User: An exposed phenylalanine stands out on a helix of my target, a NADAR domain-containing protein from Methanosarcinales. I have a 91-residue minibinder for the surface around it.

Target: MPDDIYFYEGTKGRTDGRYRFLSNFHKAMMIIDNKKYATVEHYFQSMKHAGTELEEKIRLASTPEKAKKLAWTREPPPNWPEIKEDVMLRALRAKFSQHPFLMAKLLATGNARLHEDSPTDMYWGVKGLDRSGKLLMIVRDELRKEVLRK

Starting binder: MKKVLKFFKKLAKQFLNNKMSAEDFIKEVAKKAKKNKDFTASDKKIVYKFHDDVKEFVNDDSDELSEEEKMKNVMILFKIYIFQLEKKEKK

Structure prediction before any mutation:
């Protein structure tokens, strides 16, 4: 297992075949608060506009690309920077706990550092604050403690 | 549910002890699931889902995985399924 793993939804080749499952755009239907979300991206972008008419339009978007595009038509709430990591963590926990196969693939990355290799995202991506990979490692550690240490 | 949990625990031991290839193990899981007359339809669904997960996990980028890595991945799947079945029994 390499020391560092790079993943990105838009990358072709090796990332698409091996580590694409780590991307927020990867199809992995989740149930959160009794609602279905097709991807982590659907949940994340929906919660950006929670309590508005846009929330459901985003949740029901046919693709994560369309969900993101819809979310960009309106500004997020003022407290979004303070809560967005908790929103992301909630979605990642749901994704990997509700899909045994994806949980197994996440645990199989061992102790490797995980990096979203986004060409442009300076918050979530490795070229900036690398927060996407760090949150994935938090979820990996939580699941490891629940499942593998028993 | 107790039957299925015992089945997985026994199967995990057989996988570790028999030095069986991942491919041969996939075939053995399917064979044993079909022959178990004590499984309900729900029990069979769980076992067949496990079989499909093993098959996909072992065959995903298989040219890049060593046999040791395949075995580790299969054991991770066993632990996840056993954990979830034990959790359901405690409900």
């Amino acid at each position: 297992m390499p020391d560092d793993i790079y993943f990105y939804e838009g990358t072709k080749g090796r990332t698409d075949g091996r580590y694409r499952f780590l991307s927020n755009f990867h199809k992995a239907m989740m149930i959160i608060d009794n609602k279905k979300y097709a991807t982590v991206e659907h949940y994340f972008q929906s919660m950006k506009h929670a309590g508005t008419e846009l929330e459901e339009k985003i949740r029901l978007a046919s693709t994560p690309e369309k969900a993101k595009k819809l979310a960009w038509t309106r500004e997020p709430p003022p407290n979004w920077p303070e809560i967005k990591e908790d929103v992301m963590l909630r979605a990642l926990r749901a994704k990997f706990s509700q899909h045994p196969f994806l949980m197994a693939k996440l645990l199989a990355t061992g102790n490797a550092r995980l990096h979203e290799d986004s060409p442009t995202d300076m918050y979530w991506g490795v070229k900036g604050l690398d927060r996407s990979g760090k949150l994935l490692m938090i979820v990996r550690d939580e699941l490891r403690k629940e499942v593998l240490r028993k | 549910m107790k039957k299925v949990l015992k089945f997985f625990k026994k199967l995990a031991k057989q996988f570790l002890n028999n030095k069986m290839s991942a491919e041969d193990f996939i075939k053995e899981v399917a064979k044993k699931a079909k022959k178990n007359k004590d499984f309900t339809a729900s029990d069979k669904k769980i076992v067949y889902k496990f079989h499909d997960d093993v098959k996909e996990f072992v065959n995903d980028d298989s040219d890049e995985l060593s046999e040791e890595e395949k075995m580790k991945n299969v054991m991770i799947l066993f632990k996840i399924y056993i954990f979830q079945l034990e959790k359901k029994e405690k409900k």

How do they meet?

Reply: Every structure here is predicted, and each effect on binding is a judgment from a model's rating of the interface, not a measurement. That phenylalanine is target F101, against which the binder's third helix rests D53, E56 and F57. The fourth helix covers a mostly nonpolar target patch around A104 and V147, while the acidic loop between these helices reaches target R18 and K105.

User: The first step pairs E64A with L77E. Binder E64, in the loop, forms a salt bridge with target R18, and L77, on the fourth helix, touches target A104. What happens?

Reply: Predicted binding is far weaker, so both edits are dropped. The binder can no longer be placed reliably, leaving no new contacts to read. A charge beside a nonpolar patch is a plausible cause, but the lost salt bridge could also contribute.

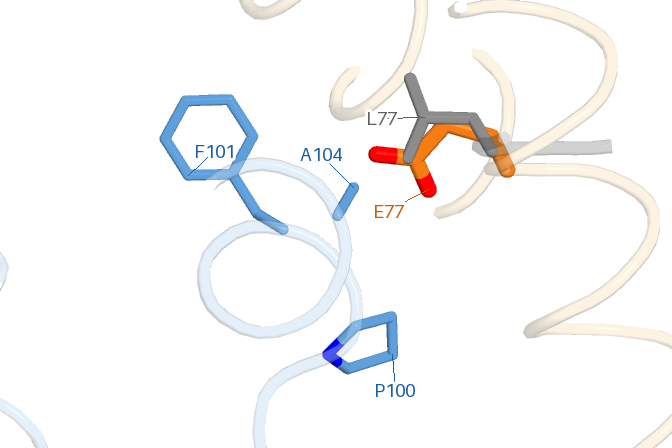
Binder L77E near target P100, F101 and A104, with the old side chain gray, the new one orange and target residues blue. The close-ups each come from a single predicted structure, whose polar contacts are dashed; a bond that most other predictions lack is treated as absent in the text.

User: What about E56S with F83L? Binder E56 lies against target F101, and F83, on the fourth helix, against target E146 and V147.

Reply: The score is about level, and the starting design stays. Both new side chains keep the same partners, while binder S62 now touches target R18 and binder K87 forms a salt bridge with target E146. Neither original side chain seems essential.

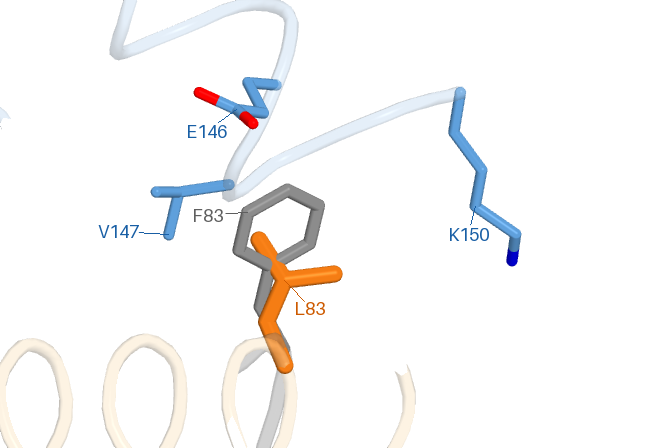
Binder F83L beside target E146, V147 and K150.

User: And D53E with L77N? Binder D53 touches target F101, and L77 meets target A104.

Reply: This pair is computed to be highly unfavorable and is discarded. No dependable bound arrangement emerges. D53E keeps its charge, whereas L77N trades a hydrocarbon for a polar amide, making it the likelier culprit, though this step cannot separate them.

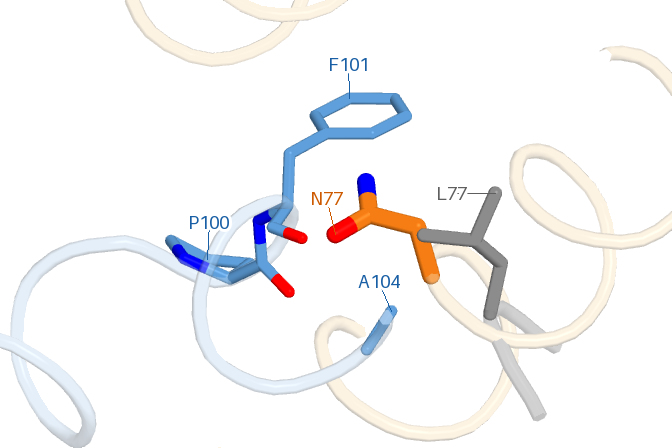
Binder L77N near target P100, F101 and A104.

User: Suppose L77A comes with E69R. Binder L77 rests on target A104, while E69, on the same helix, only grazes target M1.

Reply: The design is predicted to bind far worse, so the start remains the best design so far. Its placement is again uncertain. Alanine is nonpolar but small, which suggests that leucine's bulk matters too, although the charge reversal at 69 clouds that reading.

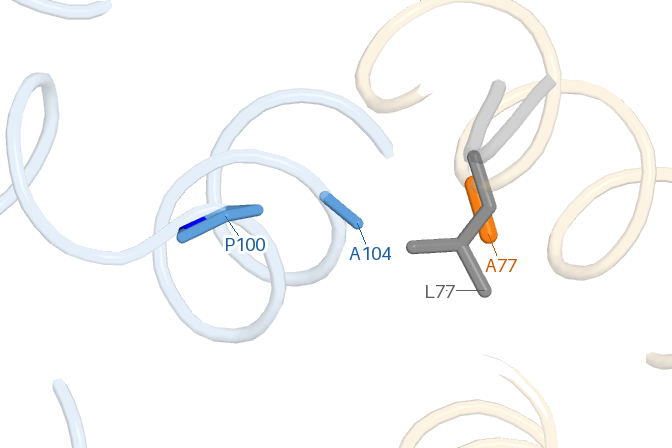
Binder L77A with target P100 and A104.

User: What does D61E do alone? Binder D61, in the loop, leans on target R18 and hydrogen bonds to its backbone.

Reply: Predicted binding hardly changes, and the edit is not kept. The longer E61 has no lasting contact with the target, so that hydrogen bond appears to be worth little, perhaps because the loop is flexible and exposed to water.

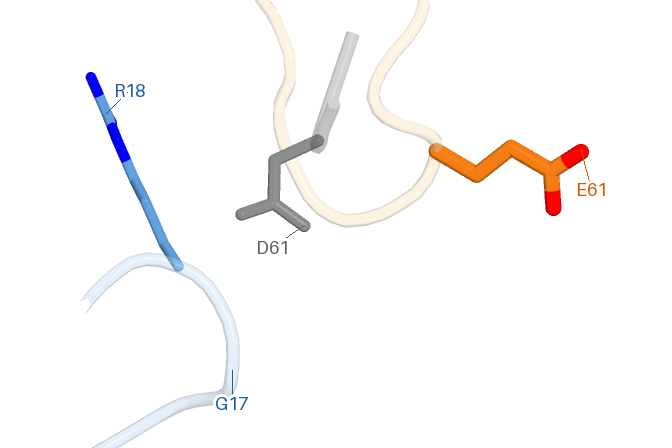
Binder D61E near target G17 and R18.

User: How about I80V? Binder I80, on the fourth helix, sits among target P100, M103, A104 and V147.

Reply: The modelled interaction gets stronger, making this the best design so far, and V80 is carried forward. Valine lets go of V147 but keeps the other partners. Binder Q84 now touches target P100 and hydrogen bonds to the backbone of target S97. The smaller side chain may let the helix settle into a better fit.

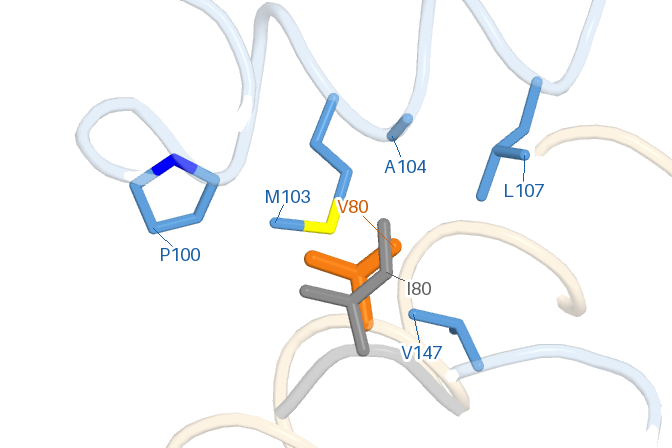
Binder I80V among target P100, M103, A104, L107 and V147.

User: I76V makes the same exchange a turn earlier, where binder I76 contacts target A104, L107 and A108. How does it fare?

Reply: It is inferior by the score, so I76 stays. Valine still reaches A104 and L107 but loses A108. Isoleucine's extra carbon probably fills useful space here.

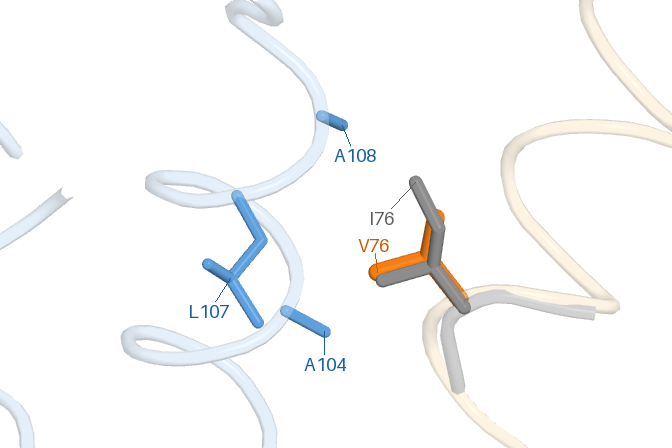
Binder I76V against target A104, L107 and A108.

User: What of F83V, replacing the binder ring that lies on target E146 and V147?

Reply: It is computed to be roughly neutral and is set aside. V83 touches only V147, while binder K87 meets E146 in a salt bridge, possibly making up for the missing ring.

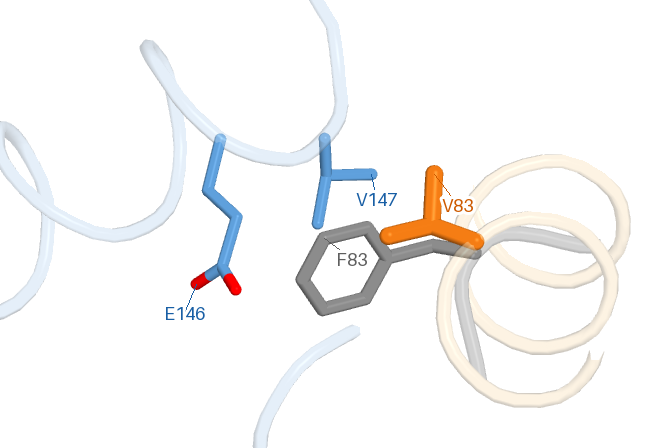
Binder F83V next to target E146 and V147.

User: And D53E by itself, where the binder's aspartate touches target F101?

Reply: The modelled interaction is much the same, and D53 remains. Glutamate also rests against F101. This tolerance points toward L77N as the cause of the earlier pair's loss, although that design lacked V80.

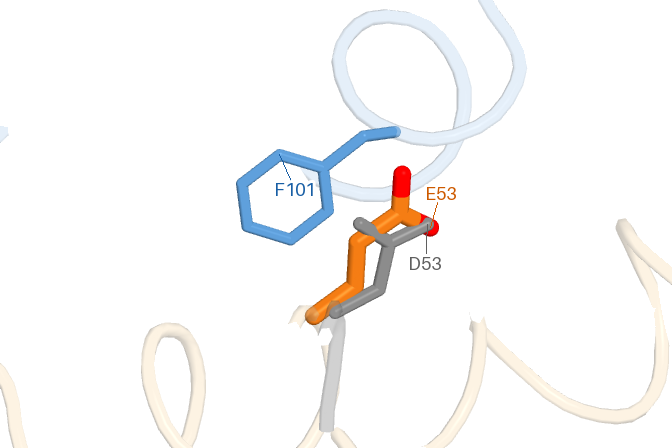
Binder D53E beside target F101.

User: The next step combines E56D and L77Q. Binder E56 contacts target F101, and L77 contacts target A104.

Reply: Predicted binding is much weaker, and neither edit is adopted. Both new residues keep those partners, but binder F57 loses touch with target F101. Every replacement of L77 has accompanied a large loss, suggesting a need for nonpolar bulk there, though it was never edited alone.

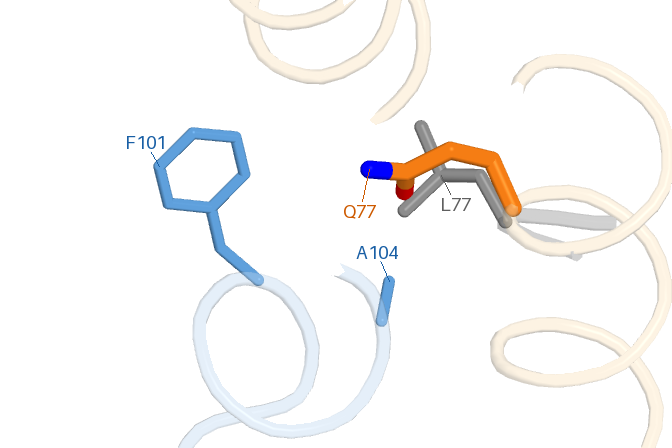
Binder L77Q near target F101 and A104.

User: What about V54A with F83Y? Binder V54, on the third helix, makes no persistent target contact, and F83 lies on target E146 and V147.

Reply: The pair is predicted to bind better, and both edits join V80 in the best design so far. Y83 keeps the ring's partners, adds target M103 and hydrogen bonds to E146. A ring with a hydroxyl plausibly suits this boundary between nonpolar and acidic surface. A54 still has no regular target contact, but an indirect contribution cannot be excluded.

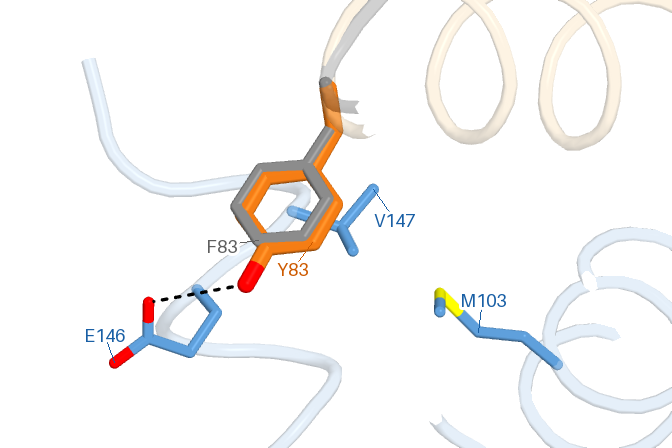
Binder F83Y with target M103, E146 and V147.

User: How does K79Y turn out? Binder K79, on the fourth helix, rests against target L148.

Reply: The score barely moves, so K79 is retained. Tyrosine touches L148 as well, and its ring apparently offers no more than lysine's hydrocarbon stem.

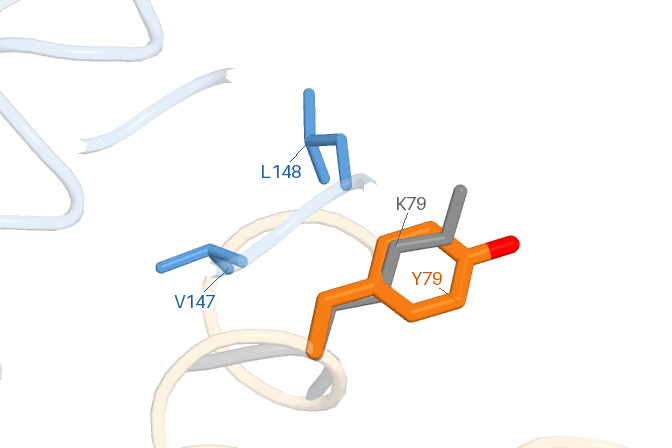
Binder K79Y near target V147 and L148.

User: And F57Y? Binder F57 currently nestles among target F101, A104, K105 and A108.

Reply: The modelled interaction gets far weaker, and F57 stays. Tyrosine loses A108, keeps the others and hydrogen bonds to the backbone of A104, while binder L77 regains contact with A104. The contacts alone do not explain so large a drop. Perhaps the hydroxyl crowds a snug site, or costs more to remove from water than its bond repays.

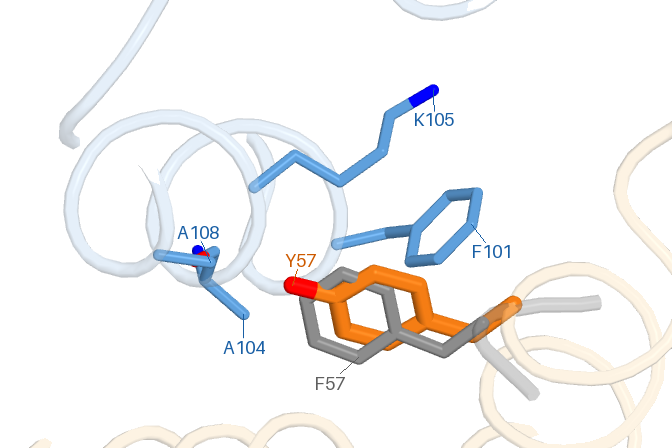
Binder F57Y among target F101, A104, K105 and A108.

User: What does E56Q do to the binder glutamate lying against target F101?

Reply: Predicted binding is essentially unchanged, so the edit is left out. Glutamine maintains the contact, and binder D63 comes to touch target R18. The charge at 56 seems unimportant.

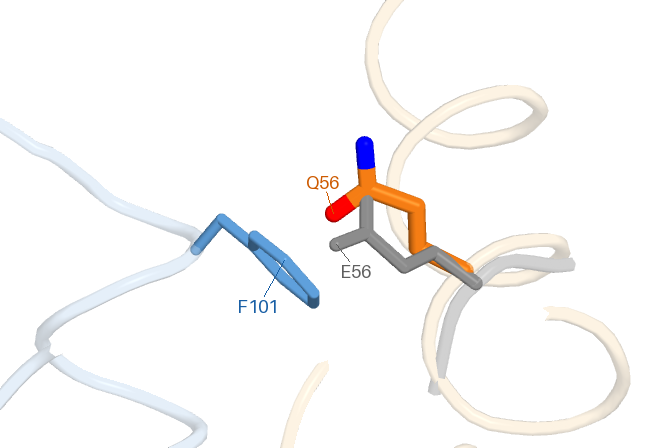
Binder E56Q beside target F101.

User: And V4A? Binder V4, on the first helix, has no stable contact with the target.

Reply: The designs score about equally, and V4 stays. Alanine does not engage the target either, which likely explains the indifference.

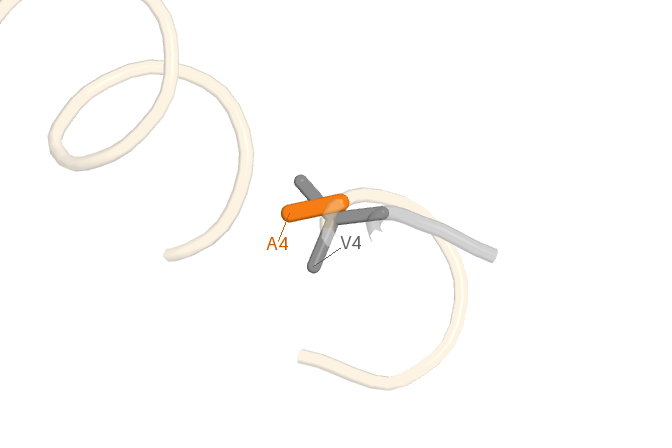
Binder V4A, with no target residue near enough to draw.

User: Which design is best overall, and what does this target want?

Reply: The design carrying V54A, I80V and F83Y is far superior to the start by the score, and its interface is predicted with confidence.

Best design: MKKVLKFFKKLAKQFLNNKMSAEDFIKEVAKKAKKNKDFTASDKKIVYKFHDDAKEFVNDDSDELSEEEKMKNVMILFKVYIYQLEKKEKK

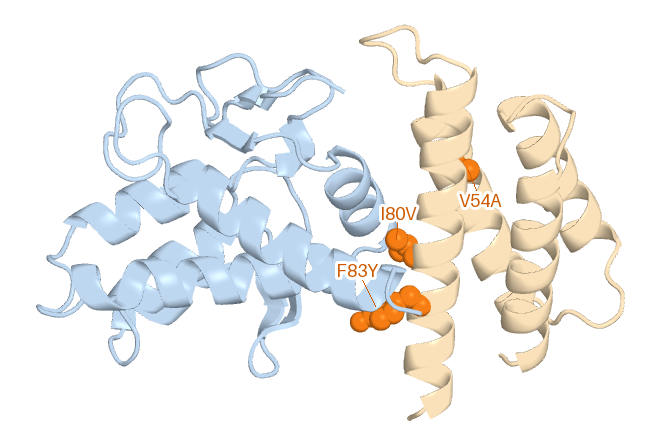
The whole complex, with the target pale blue, the binder pale orange and the side chains changed by V54A, I80V and F83Y as orange spheres.

The predictions favor a closely fitted nonpolar core over target P100 to A108: phenylalanine at binder position 57, isoleucine at 76, the smaller valine at 80, and probably leucine at 77, which now rests on target F101.

Around that core, they favor binder Q84 bonding to the backbone of target S97, and Y83 bonding to target E146, though the tyrosine's gain was seen only alongside A54. Binder D60 and D63 end up in salt bridges with target R18, but the loop's contacts shift readily. Binder positions 53, 56, 61 and 79 each tolerate some change.

The predictions argue against adding a hydroxyl at 57, shortening 76 and, with less certainty about the cause, putting a small, polar or charged side chain at 77.